# A helical minibinder against a DUF4258 domain-containing protein

The target is a small DUF4258 domain-containing protein.

Target sequence: MSKVTYTEHLRLRLKVRKIPKEYPAKIYENPEQNFFDNAEQRRIAVKKLYYNKKMRNMMIVYDENDGFAEIVTIHPISDEKIVNRVISGRWIKNE

Starting binder: NRLRRIRRRKRRVRRKIRETRFDIRETIKYLRQQRREYRRRGNGKMTKAEKEEEEEILRWLRRLYIQLQALEEEEAALEEEEAALAA

Modelled complex:
């Protein structure tokens, strides 16, 4: 399994927004959907997790090199927004 | 074309502004909540660990404001460039 690190920005966002510390790693390790963001040239992973009173798609943005991953940010995303990003060609689904 | 590229970038910058403003608001709310908790304790004093956490959060808040200012400047520049191309 790849070694995972969090940026300082991510650690502080998790604390301030009361997102469980394990969520970015959970999403990276067992994603439900994977994409490449053509606009930002970054990797995207999405997983439904419990947050703020219901199950939500939680997405992460990360960089991956040679078995190491650095997770940069996390936030919820709606199904509609995911679909729109794929249809527009901004997000490319990974095989 | 150039105008379409400017408009796409402006939309991206505006999204980042909204996200940064949301982070700022949530950070201020977090700090206020922590300070209210300190006041409810009998002596009202912060532990060393609590003081270190507050300093870390304040540094992050400062970086968010710097980021917000830079984004707002970029938005203004893009608006000016868009207006010049539409003239």
């Amino acid at each position: 399994m790849s070694k995972v690190t969090y940026t300082e920005h991510l650690r502080l966002r998790l604390k301030v927004r009361k997102i469980p510390k394990e969520y970015p790693a959970k999403i990276y390790e067992n994603p439900e959907q994977n994409f490449f963001d053509n606009a930002e040239q970054r990797r995207i992973a999405v997983k439904k997790l419990y947050y703020n009173k219901k199950m939500r798609n939680m997405m992460i943005v990360y960089d991956e090199n040679d078995g190491f991953a650095e997770i940069v940010t996390i936030h919820p995303i709606s199904d509609e927004k995911i679909v729109n990003r794929v249809i527009s060609g901004r997000w490319i689904k990974n095989e | 074309n150039r105008l379409r590229r400017i408009r796409r970038r402006k939309r991206r910058v505006r999204r980042k502004i909204r996200e940064t403003r949301f982070d700022i608001r949530e950070t201020i709310k977090y700090l206020r909540q922590q300070r209210r908790e300190y006041r409810r304790r009998g002596n009202g004093k912060m532990t060393k660990a609590e003081k270190e956490e507050e300093e870390e959060i304040l540094r992050w808040l400062r970086r968010l404001y710097i980021q917000l200012q830079a984004l707002e400047e970029e938005e203004a520049a893009l608006e000016e460039e868009e207006a010049a191309l539409a003239a």

The site centres on a helical stretch of the target, where Leu12 and Val16 lie among Glu8, His9, Arg11, Arg13, Lys15 and Arg17. It extends to Ala39, Glu40 and Arg90 in loops, and to Lys81 and Arg85 on another helical segment. The binder meets it with helices 1 and 2.

Every structure and binding outcome here comes from computation rather than experiment. Each round makes substitutions in the binder and is judged against the incumbent, the best design so far.

## The surface around target Lys15 and Val16

Round 1 combines p.Thr27Phe, p.Tyr30Leu, p.Glu56Val and p.Trp60Leu. Predicted engagement with the target fades sharply. In the starting design, binder Trp60 hydrogen-bonds to target His9 and covers Leu12, Arg13 and Val16, while binder Tyr30 rests on target Lys15 and Val16. The variant cannot be placed reliably. Losing both rings may contribute, but no substitution is isolated, and the starting design stays.

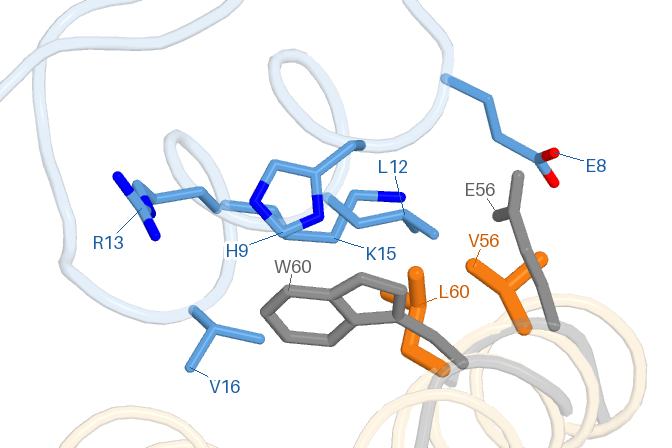
Binder p.Trp60Leu and p.Glu56Val are laid onto the earlier pose near target His9, Leu12 and Val16, with old side chains gray, new ones orange and target residues blue. Dashes in these pictures mark polar contacts in a single prediction; the discussion ignores those that don't recur across predictions.

Round 2 makes p.Tyr30Trp and p.Glu52Ala. These leave the modelled hold on the target tighter. The contacts do not explain why: binder Trp30 only grazes target Lys15 and Val16, where tyrosine sat more closely, and position 52 makes no lasting contact in either form. Both are carried forward.

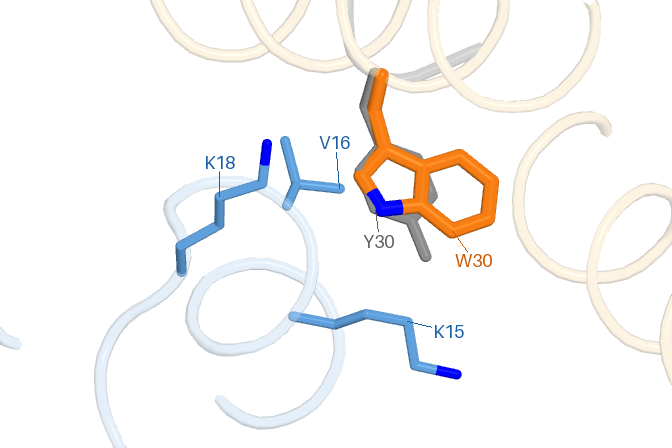
Binder p.Tyr30Trp is shown beside target Lys15, Val16 and Lys18.

Round 3 tests p.Trp30Ile alone. Predicted affinity is greatly reduced, and the tryptophan stays. Its contact with target Lys15 and Val16 is light, yet with isoleucine no convincing complex forms. I infer that a broad aromatic ring suits this surface better than a short, branched side chain.

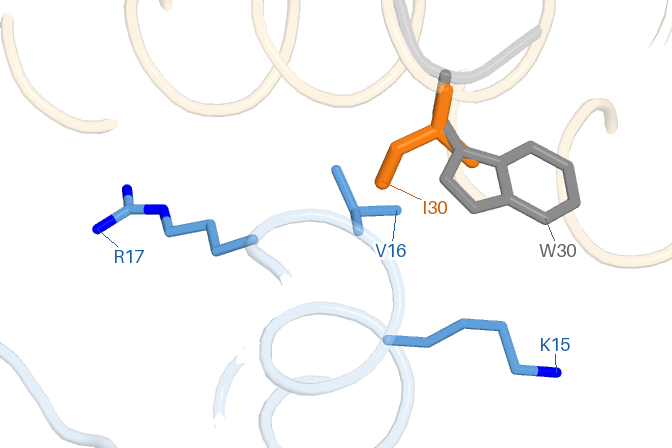
Binder p.Trp30Ile is laid onto the earlier pose by target Lys15, Val16 and Arg17.

Round 4 brings p.Arg15Tyr, p.Gln33Glu, p.Ile57Glu and p.Leu64Ala. Computed engagement falls steeply, and the set is dropped. In the incumbent, binder Arg15 forms a salt bridge with target Glu40, Gln33 brushes target Lys18, and Ile57 skims target Leu12, Lys15 and Val16. A carboxylate at 57 could be costly beside that hydrophobic surface, though without a dependable pose this is conjecture.

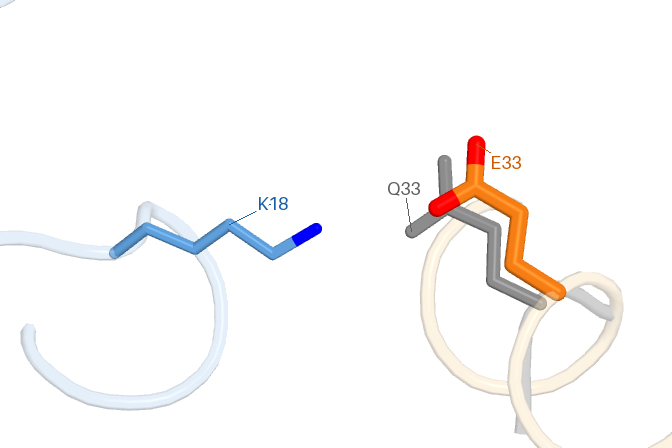
Binder p.Gln33Glu is laid onto the earlier pose near target Lys18.

## Helix 2 along target Glu8, His9, Leu12 and Lys15

Round 5 introduces p.Glu19Ser, p.Glu53Asp, p.Arg63Leu and p.Leu64Tyr. The predicted hold is much looser, so the incumbent stands. Its Glu53 pairs with target Lys15 and its Arg63 with target Glu8, a salt bridge that leucine cannot make. The variant's position is too uncertain to show what any of the new side chains does.

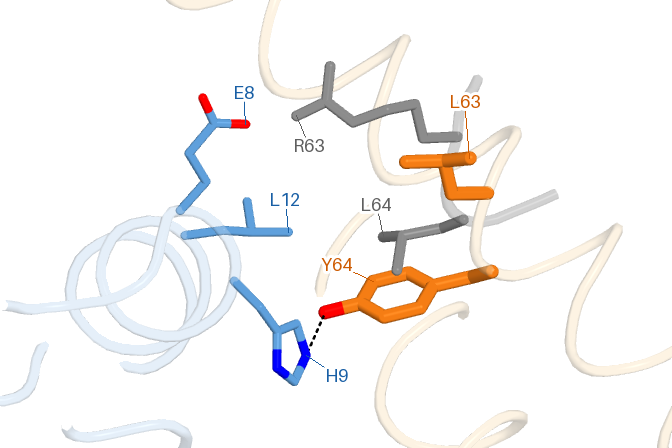
Binder p.Leu64Tyr and p.Arg63Leu are shown with target Glu8, His9 and Leu12.

Round 6 pairs p.Glu53Asp with p.Ile57Ala. Modelled affinity drops a long way, and neither is kept. Both shorten side chains facing target Lys15: the acid that pairs with it, and the isoleucine that also brushes Leu12 and Val16. No reliable pose emerges, so the result counts only against this pair in this background.

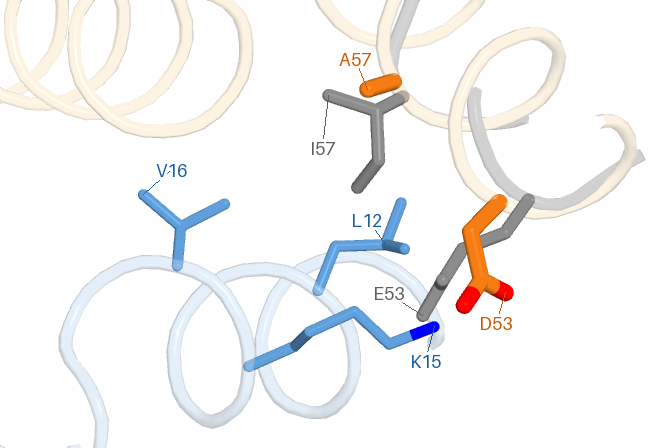
Binder p.Glu53Asp and p.Ile57Ala are laid onto the earlier pose by target Leu12, Lys15 and Val16.

Round 7 takes p.Leu64Tyr by itself. Engagement is predicted to intensify. Leucine made no lasting contact, whereas tyrosine lies against target His9 and Leu12 and hydrogen-bonds to His9. Its reach and polar tip probably outweigh the loss of the bridge from binder Arg63 to target Glu8. Tyr64 joins the incumbent, and evidently was not enough on its own to cause the round 5 result.

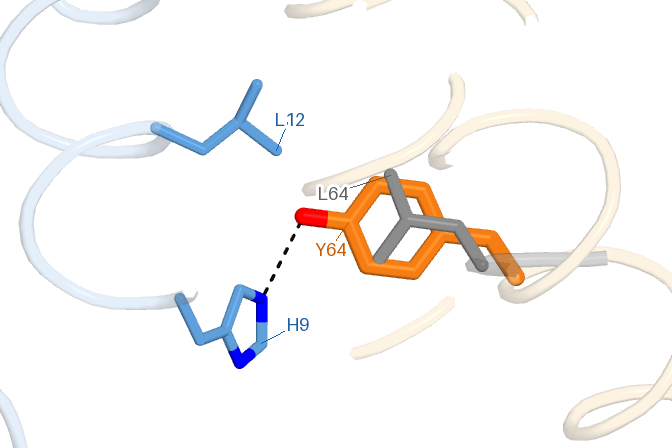
Binder p.Leu64Tyr is shown against target His9 and Leu12.

Round 8 makes p.Glu26Ala, across on helix 1. It leaves the computed hold looser and is discarded. Glutamate grazed target Val16, and alanine grazes Val16 and Arg17, so little changes locally. Binder Glu56, however, loses a salt bridge to target Lys15. A longer side chain at 26 may help seat the binder.

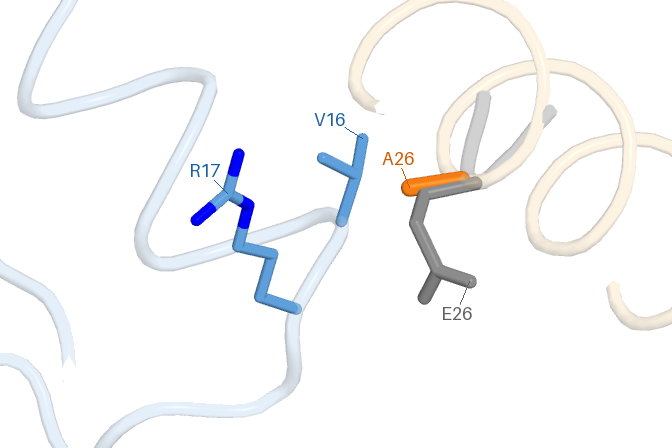
Binder p.Glu26Ala is shown near target Val16 and Arg17.

Round 9 combines p.Lys10Leu, p.Asn43Gly, p.Glu53Asn and p.Glu56Leu. Expected affinity is much reduced, and the incumbent remains. Binder positions 10 and 43 had no steady contact, but Glu53 and Glu56 both paired with target Lys15. Removing both charges plausibly explains why the variant finds no well-defined position.

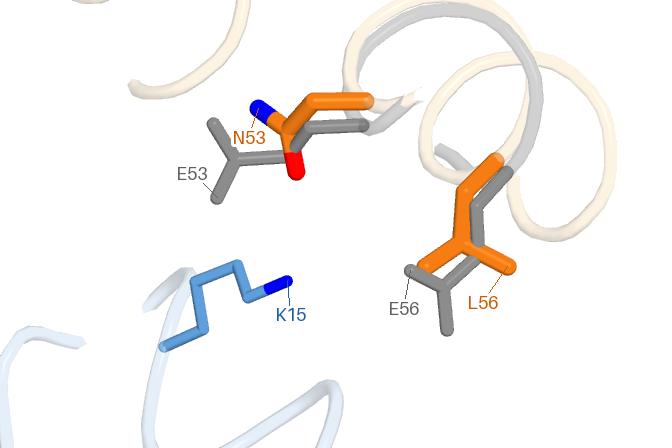
Binder p.Glu56Leu and p.Glu53Asn are laid onto the earlier pose beside target Lys15.

Round 10 makes p.Arg11Asp, p.Trp30Tyr, p.Trp60Gln and p.Ala87Gln. Modelled engagement fades markedly, and none is retained. Binder Tyr30 keeps the contacts with target Lys15 and Val16. Gln60 hydrogen-bonds to target His9 and touches Leu12, but no longer covers Glu8 and His9 as tryptophan did. Binder Arg12 and Arg15 also lose their bridges to target Glu40, so the cost may come from either region.

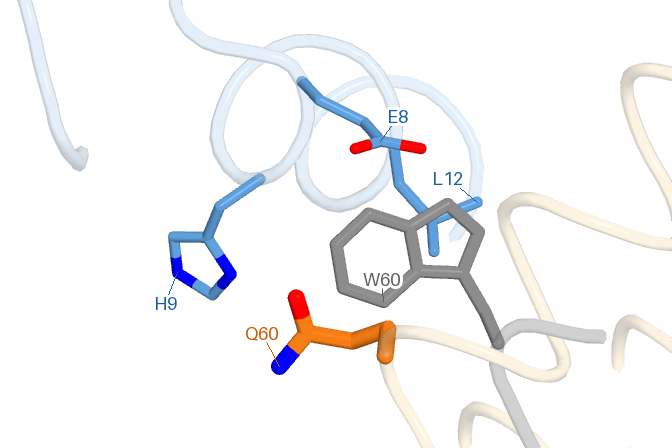
Binder p.Trp60Gln is shown with target Glu8, His9 and Leu12.

Round 11 pairs p.Glu53Trp with p.Glu56Val. The predicted hold is far looser, with no credible pose, and the pair is set aside. As in round 9, both acidic partners of target Lys15 are gone. The two results suggest that this lysine needs a carboxylate nearby, and that hydrophobic bulk cannot stand in for it.

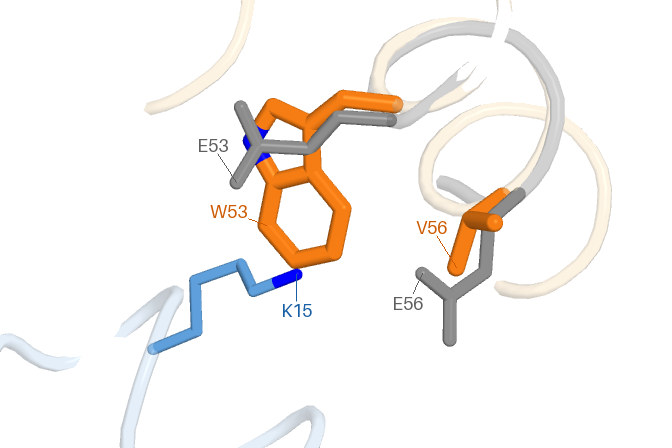
Binder p.Glu53Trp and p.Glu56Val are laid onto the earlier pose at target Lys15.

## Helix 1 and the charged flanks

Round 12 introduces p.Arg12Ile, p.Arg15Glu and p.Ile57Ala. Predicted affinity improves, and all three go forward. Binder Arg15 sat near the like charge of target Arg90, whereas Glu15 forms salt bridges with target Arg85 and Arg90. Binder Ile12 skims target Ala39, Glu40 and Arg90, and binder Arg9 and Lys16 take over the pairing with Glu40 from positions 12 and 15. Ala57 keeps only a light touch on target Leu12. The charge reversal is an appealing explanation, but it is not isolated.

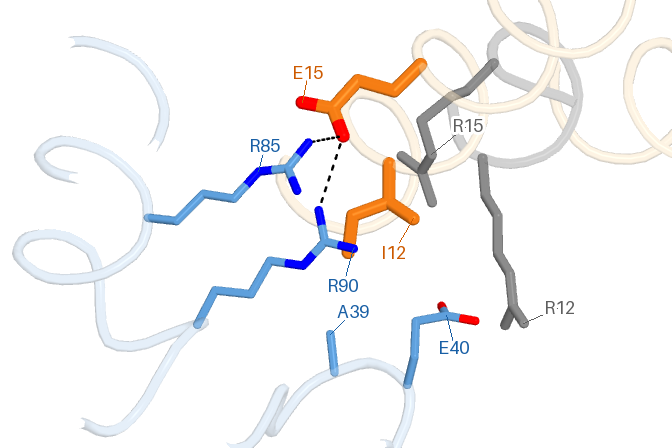
Binder p.Arg15Glu and p.Arg12Ile are shown among target Ala39, Glu40, Arg85 and Arg90.

Round 13 brings p.Glu19Ile, p.Phe22Met, p.Glu53Gln and p.Arg63Asp. Computed engagement weakens greatly, and the incumbent stays. Its Phe22 leans on target Arg17, with Glu19 close by, and its Glu53 and Arg63 pair with target Lys15 and Glu8. The variant removes that ring, neutralises both acids and gives position 63 the same charge as Glu8. Any of these could account for its failure to dock convincingly.

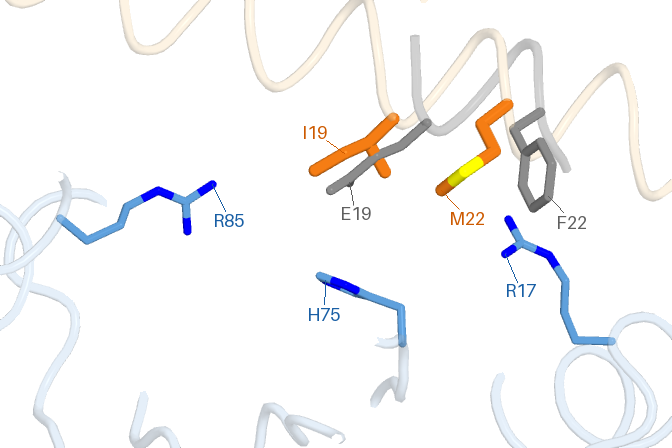
Binder p.Glu19Ile and p.Phe22Met are shown with target Arg17, His75 and Arg85.

Round 14 makes p.Lys16Arg, p.Glu53Asp and p.Ala57Gly. The modelled hold is about as it was, so the incumbent is kept. Binder Arg16 still pairs with target Glu40, Asp53 still pairs with target Lys15, and Gly57 still grazes target Leu12. Binder Trp30 and Glu56 gain contact with Leu12, while Arg9 releases Glu40. Aspartate can therefore reach Lys15, which round 6 left open.

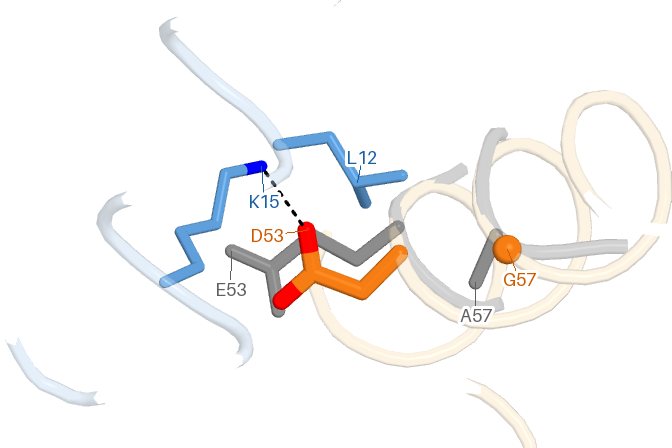
Binder p.Glu53Asp and p.Ala57Gly are shown beside target Leu12 and Lys15.

Round 15 combines p.Phe22Leu, p.Asp23Ser, p.Thr27Arg and p.Tyr64Lys. Expected affinity falls sharply, and the set is rejected. Binder Asp23 had bridged target Arg13 and Arg17, with Phe22 against Arg17 and Tyr64 against His9. Removing an acid and adding positive charge opposite a largely basic helix seems unfavourable, although the unresolved pose prevents a closer reading.

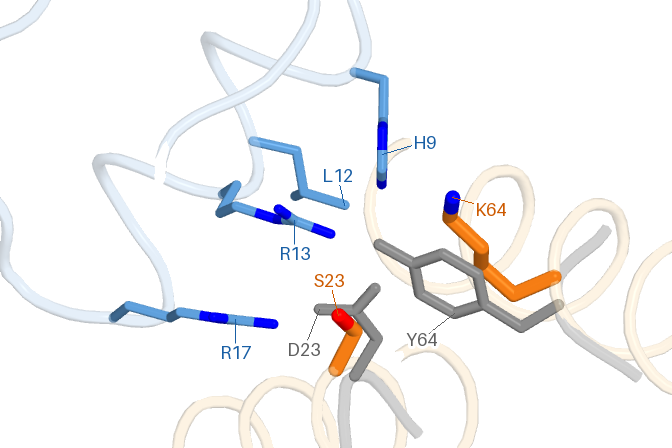
Binder p.Asp23Ser and p.Tyr64Lys are laid onto the earlier pose near target His9, Leu12, Arg13 and Arg17.

Round 16 makes p.Lys16Phe, p.Glu19Asp, p.Glu56Ser and p.Tyr64Glu. Predicted engagement fades steeply, and nothing is carried over. The variant gives up the side chains that paired binder position 16 with target Glu40 and position 56 with target Lys15, along with the ring on target His9. It has no trustworthy pose, and these losses cannot be separated.

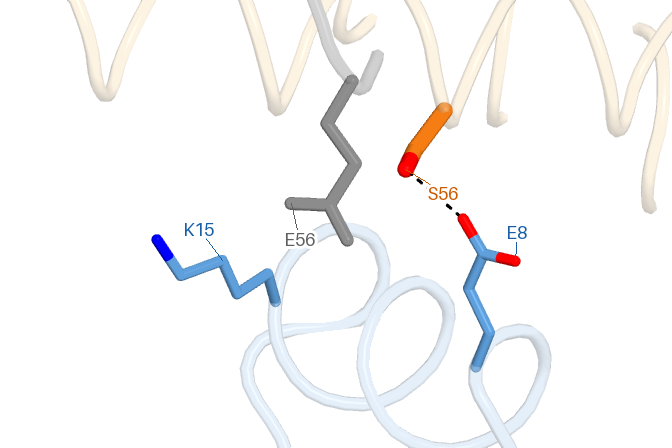
Binder p.Glu56Ser is shown with target Glu8 and Lys15.

## Target Glu8 and Leu12, and the patch around Arg85

Round 17 introduces p.Arg8Ala, p.Lys45Arg, p.Glu53Asp and p.Glu56Leu. The computed hold is tighter, and this becomes the incumbent. Binder Glu56 had paired with target Lys15, but lay near the like charge of target Glu8. Leu56 instead nestles against Glu8 and Leu12, while Asp53 maintains the Lys15 bridge and binder Trp60 gains a hydrogen bond to Glu8. Binder positions 8 and 45 make no lasting contact. Comparison with round 9 suggests that leucine suits 56 provided 53 remains acidic.

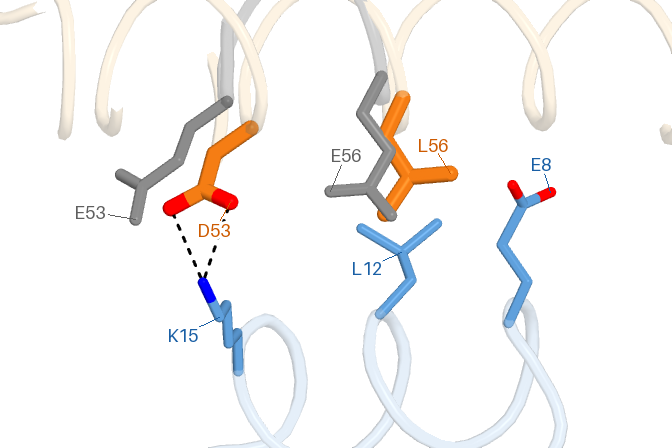
Binder p.Glu56Leu and p.Glu53Asp are shown against target Glu8, Leu12 and Lys15.

Round 18 pairs p.Glu15Lys with p.Arg59Lys. Predicted affinity is reduced, and both are dropped. Binder Glu15 had bridged target Lys81, Arg85 and Arg90, whereas lysine puts a positive charge beside Arg85. Binder Arg9 and Lys16 also lose target Glu40, and Arg63 loses target Glu8. Since binder Lys59 preserves its bridge to Glu8, the reversal at 15 is the likelier cause.

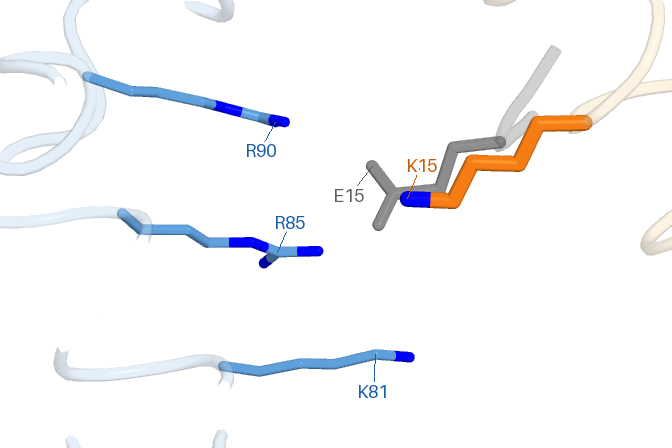
Binder p.Glu15Lys is shown facing target Lys81, Arg85 and Arg90.

Round 19 makes p.Glu26Met, p.Trp60Met, p.Arg62Pro and p.Glu81Leu. Modelled engagement intensifies, and all four are kept. Binder Met26 settles on target Val16, which glutamate only grazed. Met60 gives up tryptophan's hydrogen bond but lies against target Glu8, His9 and Leu12, and binder Tyr64 now touches Leu12 too. The flexible methionines may fit this surface more closely, though neither is isolated. Binder positions 62 and 81 have no steady contact, and since proline usually strains a helix, I would not generalise from Pro62.

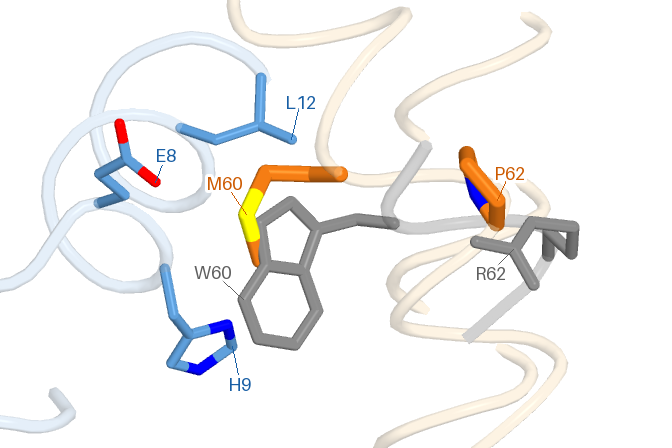
Binder p.Trp60Met and p.Arg62Pro are shown near target Glu8, His9 and Leu12.

## What the target wants

The round 19 design is the best overall, with a confidently modelled interface and far stronger predicted binding than the starting design.

Final binder: NRLRRIRARKRIVREKIRETRFDIRMTIKWLRQQRREYRRRGNGRMTKAEKADEELALRMLPRYYIQLQALEEEEAALEELEAALAA

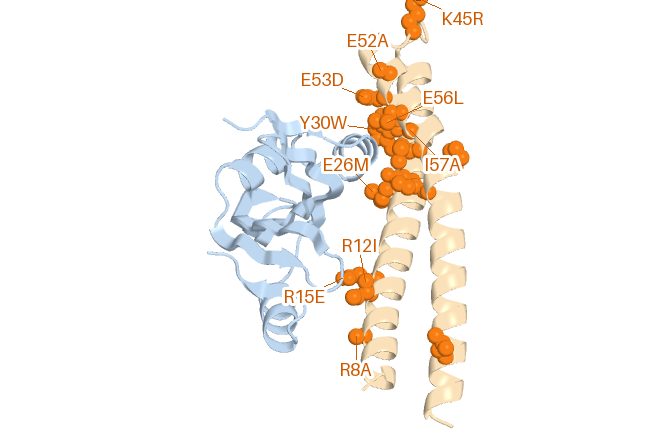
The final complex shows the target in pale blue and the binder in pale orange, with side chains that differ from the start as orange spheres.

The predictions favour nonpolar cover for the middle of the target helix. Binder Met26 and Trp30 lie over target Val16, while Leu56, Met60 and Tyr64 surround target Leu12. The single substitutions give the clearest guidance: an aromatic ring over isoleucine at 30, a longer side chain over alanine at 26, and a tyrosine at 64 that can hydrogen-bond to target His9.

Around that centre they favour complementary charge. Binder Glu15 meets target Arg85 and Arg90, with Ile12 against Arg90. Binder Glu19 and Asp23 meet target Arg13 and Arg17, with Phe22 against Arg17. Binder position 53 needs an acid, either aspartate or glutamate, for target Lys15. Basic side chains belong at binder positions 9 and 16 for target Glu40, and at 59 and 63 for target Glu8.

The models argue against leaving target Lys15 without an acidic partner, placing positive charge at binder position 15, and removing the rings at 22, 30 or 64. Most of these warnings rest on combined substitutions, and all remain predictions.